Engineer: The target is an ADP ribosyltransferase domain-containing protein from Gammaproteobacteria.

Target sequence: MSSSHIHYLLALCLTAIPVTSLAALKYNAQYYSPDSIEAALEDMSDPGFESNYGDFAKIRSQLYQQAGMQNQHLNSSEVDALERYQDDAYQPIRKGLAQGRMDSETETLINEIDSAFEHGIKYKGTVFRGESLLSVYGEAVKVGDIVSPNSYLSTSISKTLSYNFHNGQLSRFELTLGQHGMVIPTVRDDELEVLINRNSLFEVTAINTTPEGNQVIYREVSAEQVGKRPIKDLHSGENLTVTEACIY

Starting minibinder sequence: MREALRRAFEDMEEAAVRAAREGKSFREARKEFRRIFRRHGLDSPVHFARLLEVLKARHEKRYGLFPPD

Analyst: Every structure and outcome here is a prediction, with nothing measured by experiment.

Engineer: The first candidate carries p.Arg27Gln and p.Glu60His. Binder Arg27, in helix 2, lies against target Tyr90 and Phe165 and forms a salt bridge with Glu193; binder Glu60, in helix 3, has no steady contact. Does this candidate lose affinity?

Analyst: Yes, predicted affinity drops, so the start remains the parent sequence. The candidate cannot be placed reliably on the target. Losing arginine's reach and charge may matter, but the two edits are not separated.

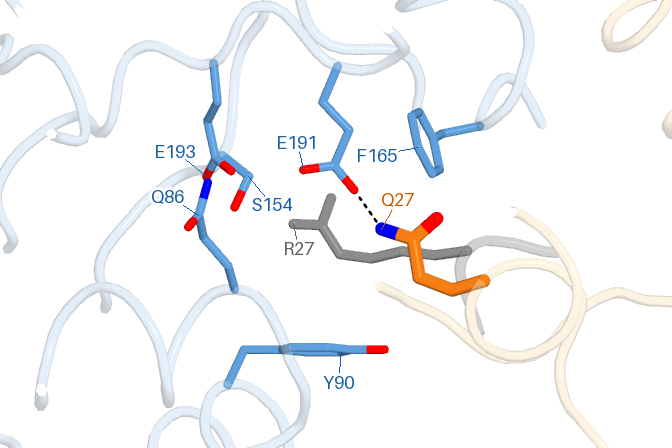
The p.Arg27Gln edit near target Tyr90, Phe165 and Glu193, with the old side chain gray, the new one orange and target residues blue. Here and below, any dashes link polar atoms that lie close in one sampled model; some don't hold up in repeat predictions, and the text doesn't count them.

Engineer: Binder Phe37, in helix 2, has no steady contact, and Ala49, in helix 3, grazes target Tyr53, Leu161 and Asn164. Is p.Phe37Tyr with p.Ala49Leu a gain or a loss?

Analyst: Seemingly a large gain in predicted binding, and both edits enter the parent sequence. Binder Leu49 nestles against target Tyr53, Phe56, Leu161 and Asp190, while binder Tyr37 makes no steady contact. Leucine plausibly fills a mostly hydrophobic hollow that alanine leaves open, though the tyrosine could contribute indirectly.

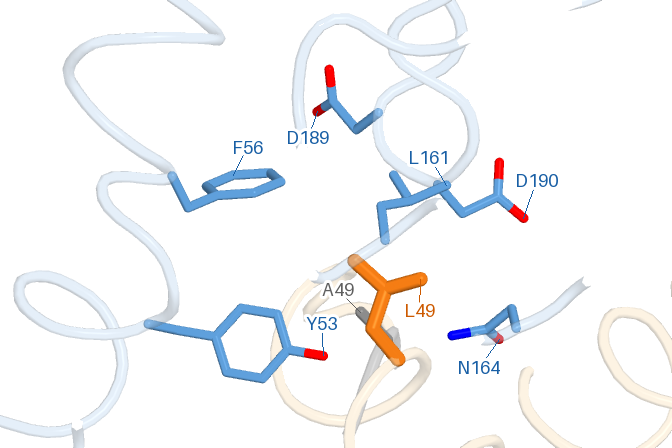
The p.Ala49Leu edit among target Tyr53, Phe56, Leu161 and Asp190.

Engineer: Binder Glu60 and Pro67, the latter in the tail loop, both just brush target Asn167. Does p.Glu60His with p.Pro67Asn damage the interface?

Analyst: No, binding is predicted to hold about level, and the parent sequence stays. Both new residues hydrogen-bond to target Asn167, but binder Arg27 loses its packing with target Phe165, as does binder Leu49 with target Phe56. These changes may offset each other.

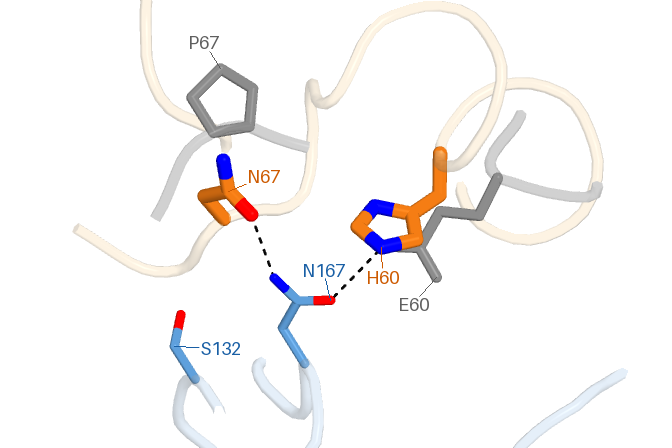
The p.Glu60His and p.Pro67Asn edits with target Ser132 and Asn167.

Engineer: Binder Arg2, in helix 1, pairs with target Glu38 and touches Leu41. Binder Val54, in helix 3, rests on target Asp35, Ser36 and Ile37. Would ordering p.Arg2Val with p.Val54Asn give me a better binder?

Analyst: No, a far worse one is predicted, with no dependable placement. Valine cannot keep the salt bridge, and asparagine puts a polar amide beside the target's hydrophobic Ile37. Either could be responsible.

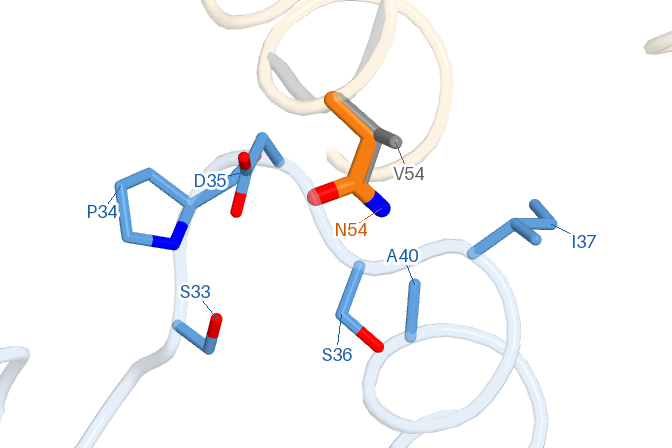
The p.Val54Asn edit, overlaid on the earlier pose, beside target Asp35, Ser36 and Ile37.

Engineer: Early in helix 3, binder Val46 contacts target Phe49, Glu50, Tyr53 and Phe56, while binder Leu49 occupies the neighbouring hollow. Is p.Val46Ile with p.Leu49Ser bad news for binding?

Analyst: Yes, very bad news in the predictions, which yield no trustworthy complex. Small, polar serine probably gives up leucine's hydrophobic packing, although crowding by isoleucine cannot be excluded.

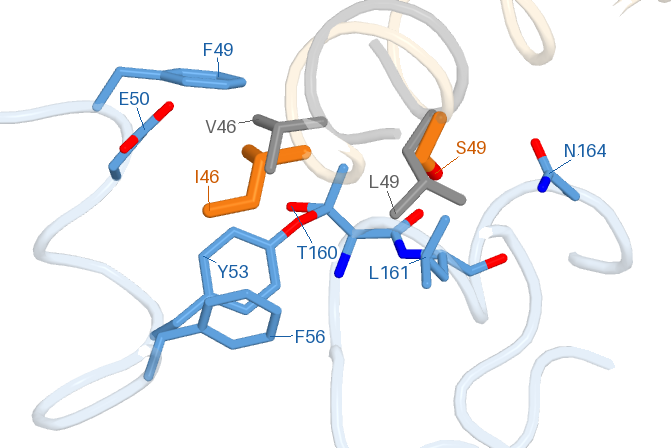
The p.Val46Ile and p.Leu49Ser edits with target Phe49, Tyr53, Phe56 and Leu161.

Engineer: Binder Arg34, in helix 2, forms salt bridges with target Asp190 and Glu191, and binder Phe48, in helix 3, leans on that same aspartate. Would you expect p.Arg34Pro with p.Phe48Arg to destabilise the complex?

Analyst: Yes, severe destabilisation is predicted, and the new contacts are uncertain. Proline removes the charge and may break helix 2, while arginine replaces an aromatic ring that may also support the binder's fold.

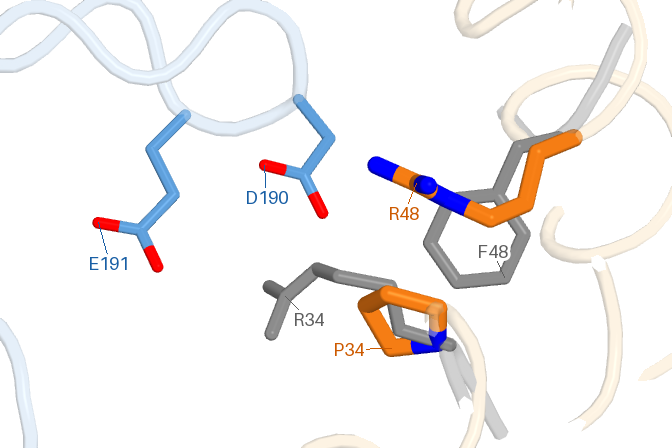
The p.Arg34Pro and p.Phe48Arg edits, overlaid on the earlier pose, near target Asp190 and Glu191.

Engineer: Binder Arg2 meets target Glu38 and Leu41, and binder Leu49 meets target Tyr53, Phe56, Leu161 and Asp190. Does a candidate with p.Arg2Lys and p.Leu49Trp lose affinity?

Analyst: Yes, modelled affinity falls. Binder Lys2 keeps target Leu41 and switches its salt bridge to Glu42. Binder Trp49 keeps leucine's partners and adds target Leu192. Those contacts do not explain the loss; the bulky ring may disturb the fit elsewhere, since binder Arg27 comes off target Tyr90.

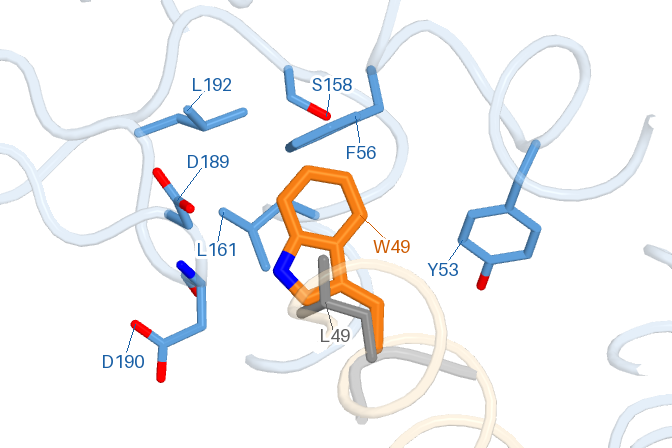
The p.Leu49Trp edit among target Tyr53, Phe56, Leu161 and Leu192.

Engineer: In the parent sequence, binder Arg27 lies on target Tyr90 and Phe165, hydrogen-bonds to Ser154 and sits near the like charges of Arg94 and Arg129. Binder Pro45 begins helix 3 against target Phe56 and Asp189. Is p.Arg27Ser with p.Pro45Leu a gain or a loss?

Analyst: Seemingly a large loss in computed binding. Binder Ser27 retains only target Phe165, and binder Leu45 touches target Phe56 and Asp190. Binder Arg34 also loses its bridge to target Glu191. Any relief from charge repulsion appears outweighed by lost packing or an altered helix start.

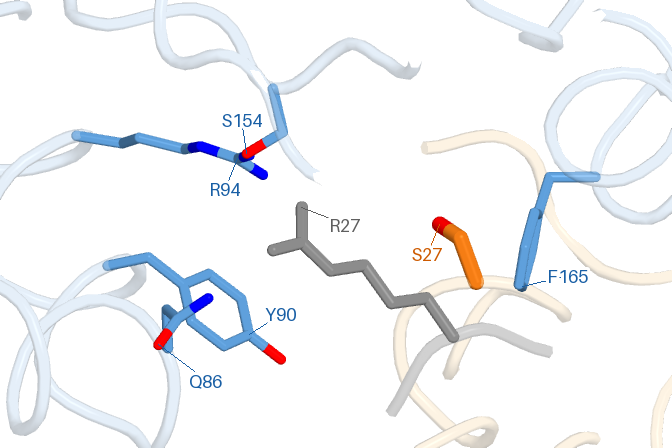
The p.Arg27Ser edit near target Tyr90, Arg94, Ser154 and Phe165.

Engineer: Take binder Arg27 again, on target Tyr90 and Phe165, and binder Val46, on target Phe49, Glu50, Tyr53 and Phe56. Does p.Arg27Tyr with p.Val46Gly damage the interface?

Analyst: Yes, binding is expected to suffer. Binder Tyr27 keeps both aromatic partners but lacks the hydrogen bond to target Ser154, and binder Gly46 only skims valine's former neighbours. Glycine probably leaves a gap and loosens the helix, though its share of the loss is unknown.

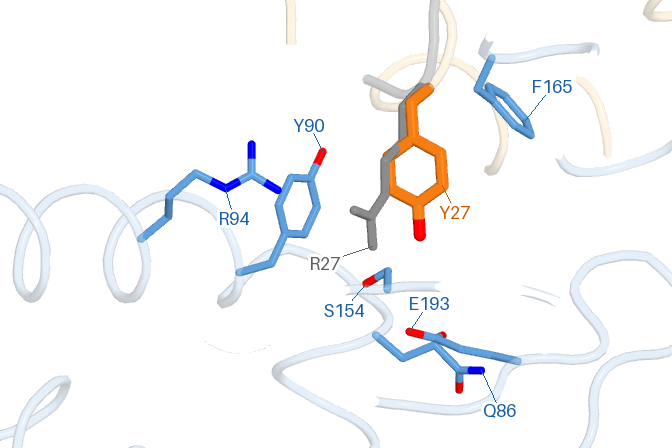
The p.Arg27Tyr edit near target Tyr90, Ser154 and Phe165.

Engineer: Binder Val46 sits on that largely aromatic patch, and binder Glu60 scarcely reaches target Asn167. Would ordering p.Val46Pro with p.Glu60His give me a better binder?

Analyst: Yes, a better binder is predicted, and both edits join the parent sequence. Binder Pro46 keeps valine's partners, while His60 lightly touches target His166 and Asn167. Hydrogen bonds involving backbone appear between binder Leu49 and target Asn164, and between binder Lys56 and target Tyr163, though some other contacts lapse. Proline suits a helix's first turn and may stiffen it while preserving the packing, but neither edit is tested alone.

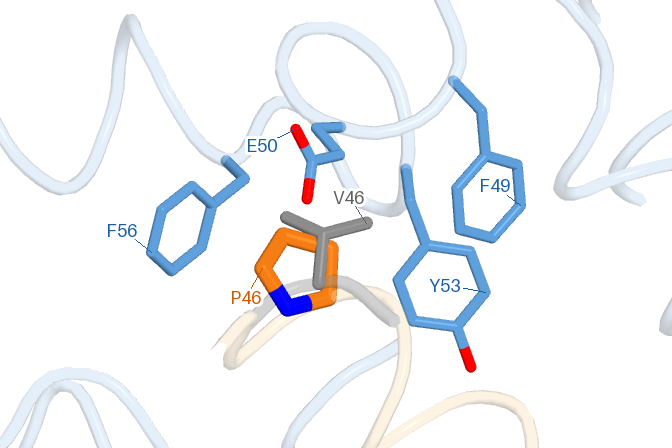
The p.Val46Pro edit against target Phe49, Glu50, Tyr53 and Phe56.

Engineer: Binder Pro46 now covers that patch, and binder Arg27 still lies on target Tyr90 and Phe165. Is p.Arg27Asn with p.Pro46Leu bad news?

Analyst: Yes, very bad news for predicted binding, and the binder shifts on the target. Its Asn27 merely grazes target Asp190 and Glu191, and its Leu46 holds only target Glu50 and Tyr53. Binder Glu28 and Arg30 lose contacts too. Reduced aromatic packing at both sites may let the helices slip.

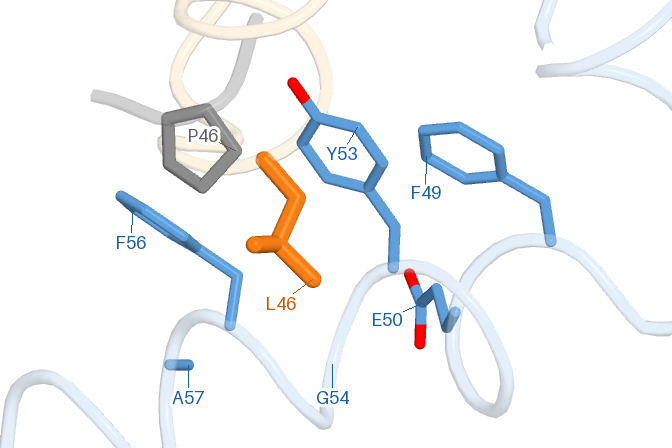
The p.Pro46Leu edit with target Phe49, Glu50, Tyr53 and Phe56.

Engineer: Binder Arg6, in helix 1, pairs with target Glu38 and touches Leu41. Binder Glu53, in helix 3, hydrogen-bonds to target Tyr53. Would you expect p.Arg6Gly with p.Glu53Ile to destabilise the complex?

Analyst: Yes, greatly, according to the predictions, and no reliable arrangement emerges. Glycine drops a salt bridge and may weaken helix 1, while isoleucine's side chain cannot accept a hydrogen bond from the tyrosine.

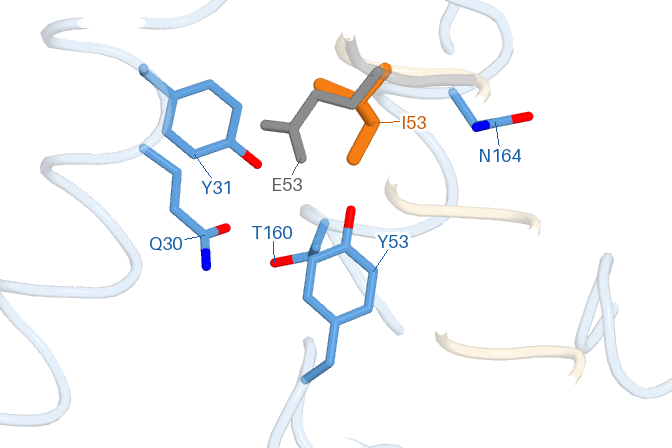
The p.Glu53Ile edit, overlaid on the earlier pose, near target Tyr53, Thr160 and Asn164.

Engineer: Binder Arg2 now bridges target Glu38 and Glu42 while touching Leu41, and binder Glu53 has its bond to target Tyr53. Does a candidate with p.Arg2Thr and p.Glu53Arg lose affinity?

Analyst: Yes, predicted affinity falls sharply, leaving the binder's position uncertain. Threonine cannot supply the positive charge, and arginine replaces a hydrogen-bond acceptor with a longer donor of opposite charge. Both may hurt.

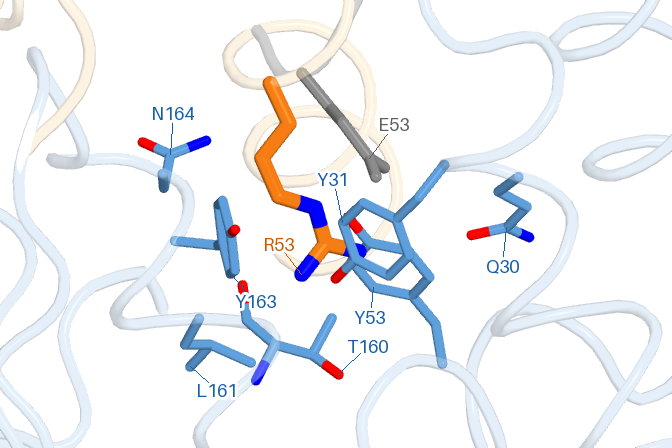
The p.Glu53Arg edit, overlaid on the earlier pose, near target Tyr53, Tyr163 and Asn164.

Engineer: In helix 3, binder Arg50 stretches along target Ala40, Met44, Phe49 and Tyr53 and pairs with Asp43; binder Leu52 rests on target Asn164. Is p.Arg50Glu with p.Leu52Lys a gain or a loss?

Analyst: Seemingly a heavy loss in modelled binding, with no credible pose to inspect. Glutamate would face the target's negative Asp43 and offer less packing surface, while lysine adds charge where leucine was nonpolar.

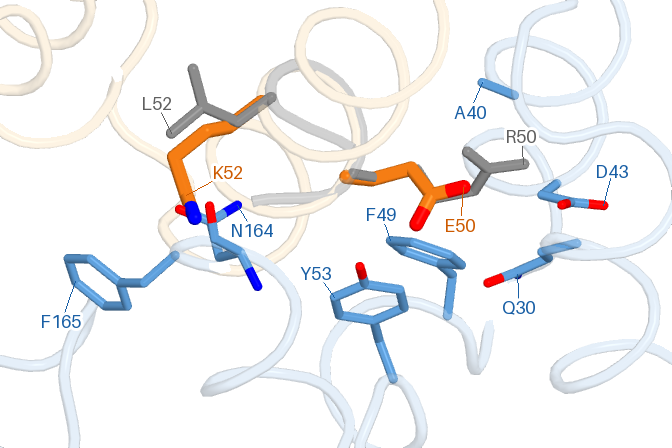
The p.Arg50Glu and p.Leu52Lys edits, overlaid on the earlier pose, near target Asp43, Phe49 and Asn164.

Engineer: Binder Val54 contacts target Asp35 and Ile37, and binder His60 brushes target His166 and Asn167. Does p.Val54Asn with p.His60Thr damage the interface?

Analyst: Yes, predicted binding suffers badly, and the placement is unreliable. Asparagine at binder position 54 now features in two large losses with different partner edits. That suggests, without proving, a need for a nonpolar side chain beside target Ile37.

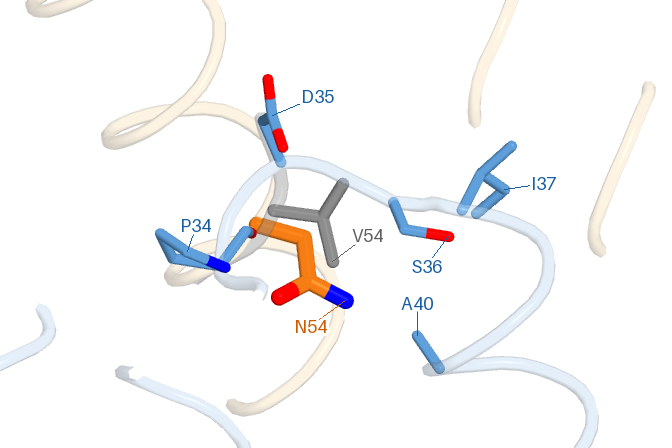
The p.Val54Asn edit, overlaid on the earlier pose, beside target Asp35, Ile37 and Ala40.

Engineer: Toward opposite ends of helix 3, binder His47 nestles against target Met44, Phe49 and Glu50, and binder Lys61 pairs with target Asp35. Is p.His47Arg with p.Lys61Tyr bad news?

Analyst: Yes, computed binding is much worse, with no well-defined complex. Arginine may fit poorly where a compact ring sits, and tyrosine cannot preserve lysine's salt bridge.

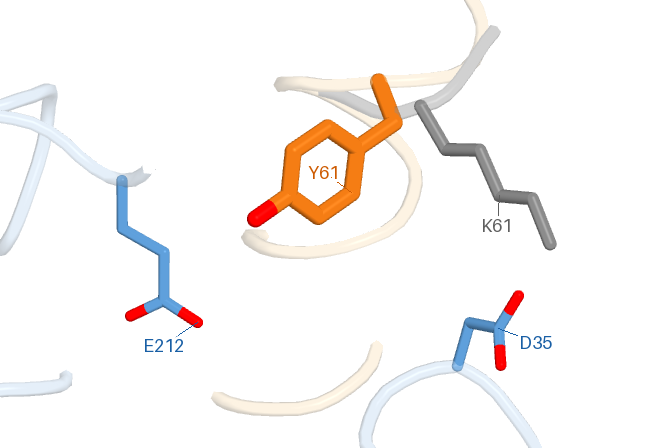
The p.Lys61Tyr edit, overlaid on the earlier pose, near target Asp35 and Glu212.

Engineer: Binder Lys31, in helix 2, forms a salt bridge with target Asp87, and binder Glu53 bonds to target Tyr53. Would you expect p.Lys31Tyr with p.Glu53His to destabilise the complex?

Analyst: Yes, strong destabilisation is predicted, and no new contacts can be trusted. Tyrosine forfeits the charge pair, and histidine may not reproduce glutamate's hydrogen bond. Every replacement of binder Glu53 fares poorly, but each accompanies an edit that removes a salt bridge, so its own importance remains unsettled.

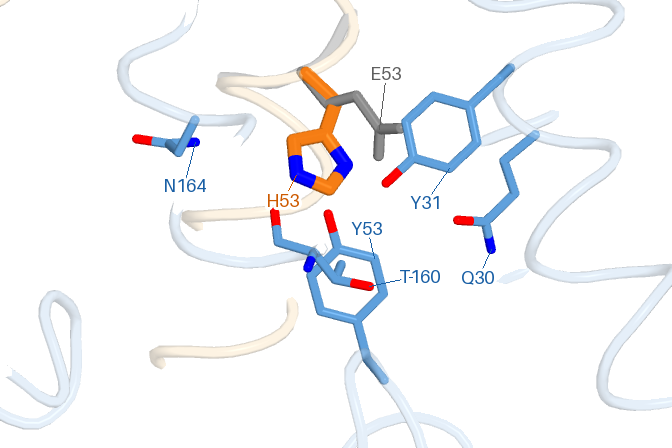
The p.Glu53His edit, overlaid on the earlier pose, near target Tyr53, Thr160 and Asn164.

Engineer: Which design is best overall?

Analyst: The one carrying p.Phe37Tyr, p.Val46Pro, p.Ala49Leu and p.Glu60His, which is predicted to bind far better than the start.

Final sequence: MREALRRAFEDMEEAAVRAAREGKSFREARKEFRRIYRRHGLDSPPHFLRLLEVLKARHHKRYGLFPPD

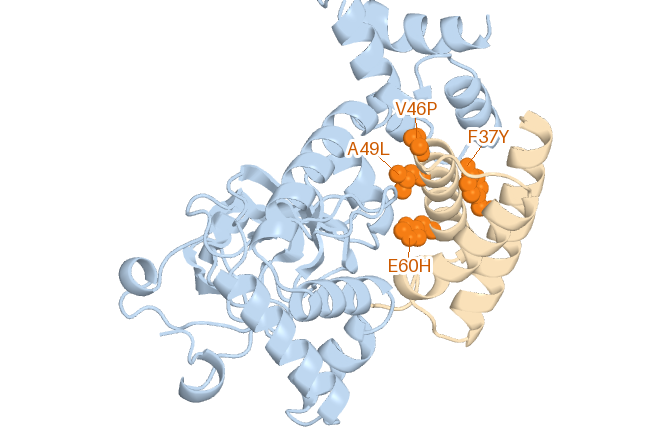
The whole final complex, with the target pale blue, the binder pale orange and side chains that differ from the start as orange spheres.

Engineer: What does this target want from a binder?

Analyst: The predictions favor close nonpolar packing from helix 3 onto target Phe49, Tyr53, Phe56 and Leu161. On the binder, that means prolines at 45 and 46 and leucine at 49, where candidates with alanine, serine or tryptophan do less well. They also favor keeping binder His47 against target Met44, binder Val54 against target Ile37, and an acceptor such as binder Glu53 for target Tyr53.

Around this core, they favor positive side chains facing the target's acids: binder Arg2 and Arg6 at target Glu38, binder Lys31 at target Asp87, binder Arg30 and Arg34 at target Asp190, binder Arg50 at target Asp43, and binder Lys61 at target Asp35. The binder's long Arg27 appears worth keeping on target Tyr90 and Phe165, despite nearby positive charges.

They disfavor removing or reversing those charges, making the nonpolar contacts polar, and putting glycine in a helix or proline beyond its first turn. Extra hydrogen bonds to target Asn167 bring no evident net benefit. Because the edits come in pairs, each preference at a single position remains an inference.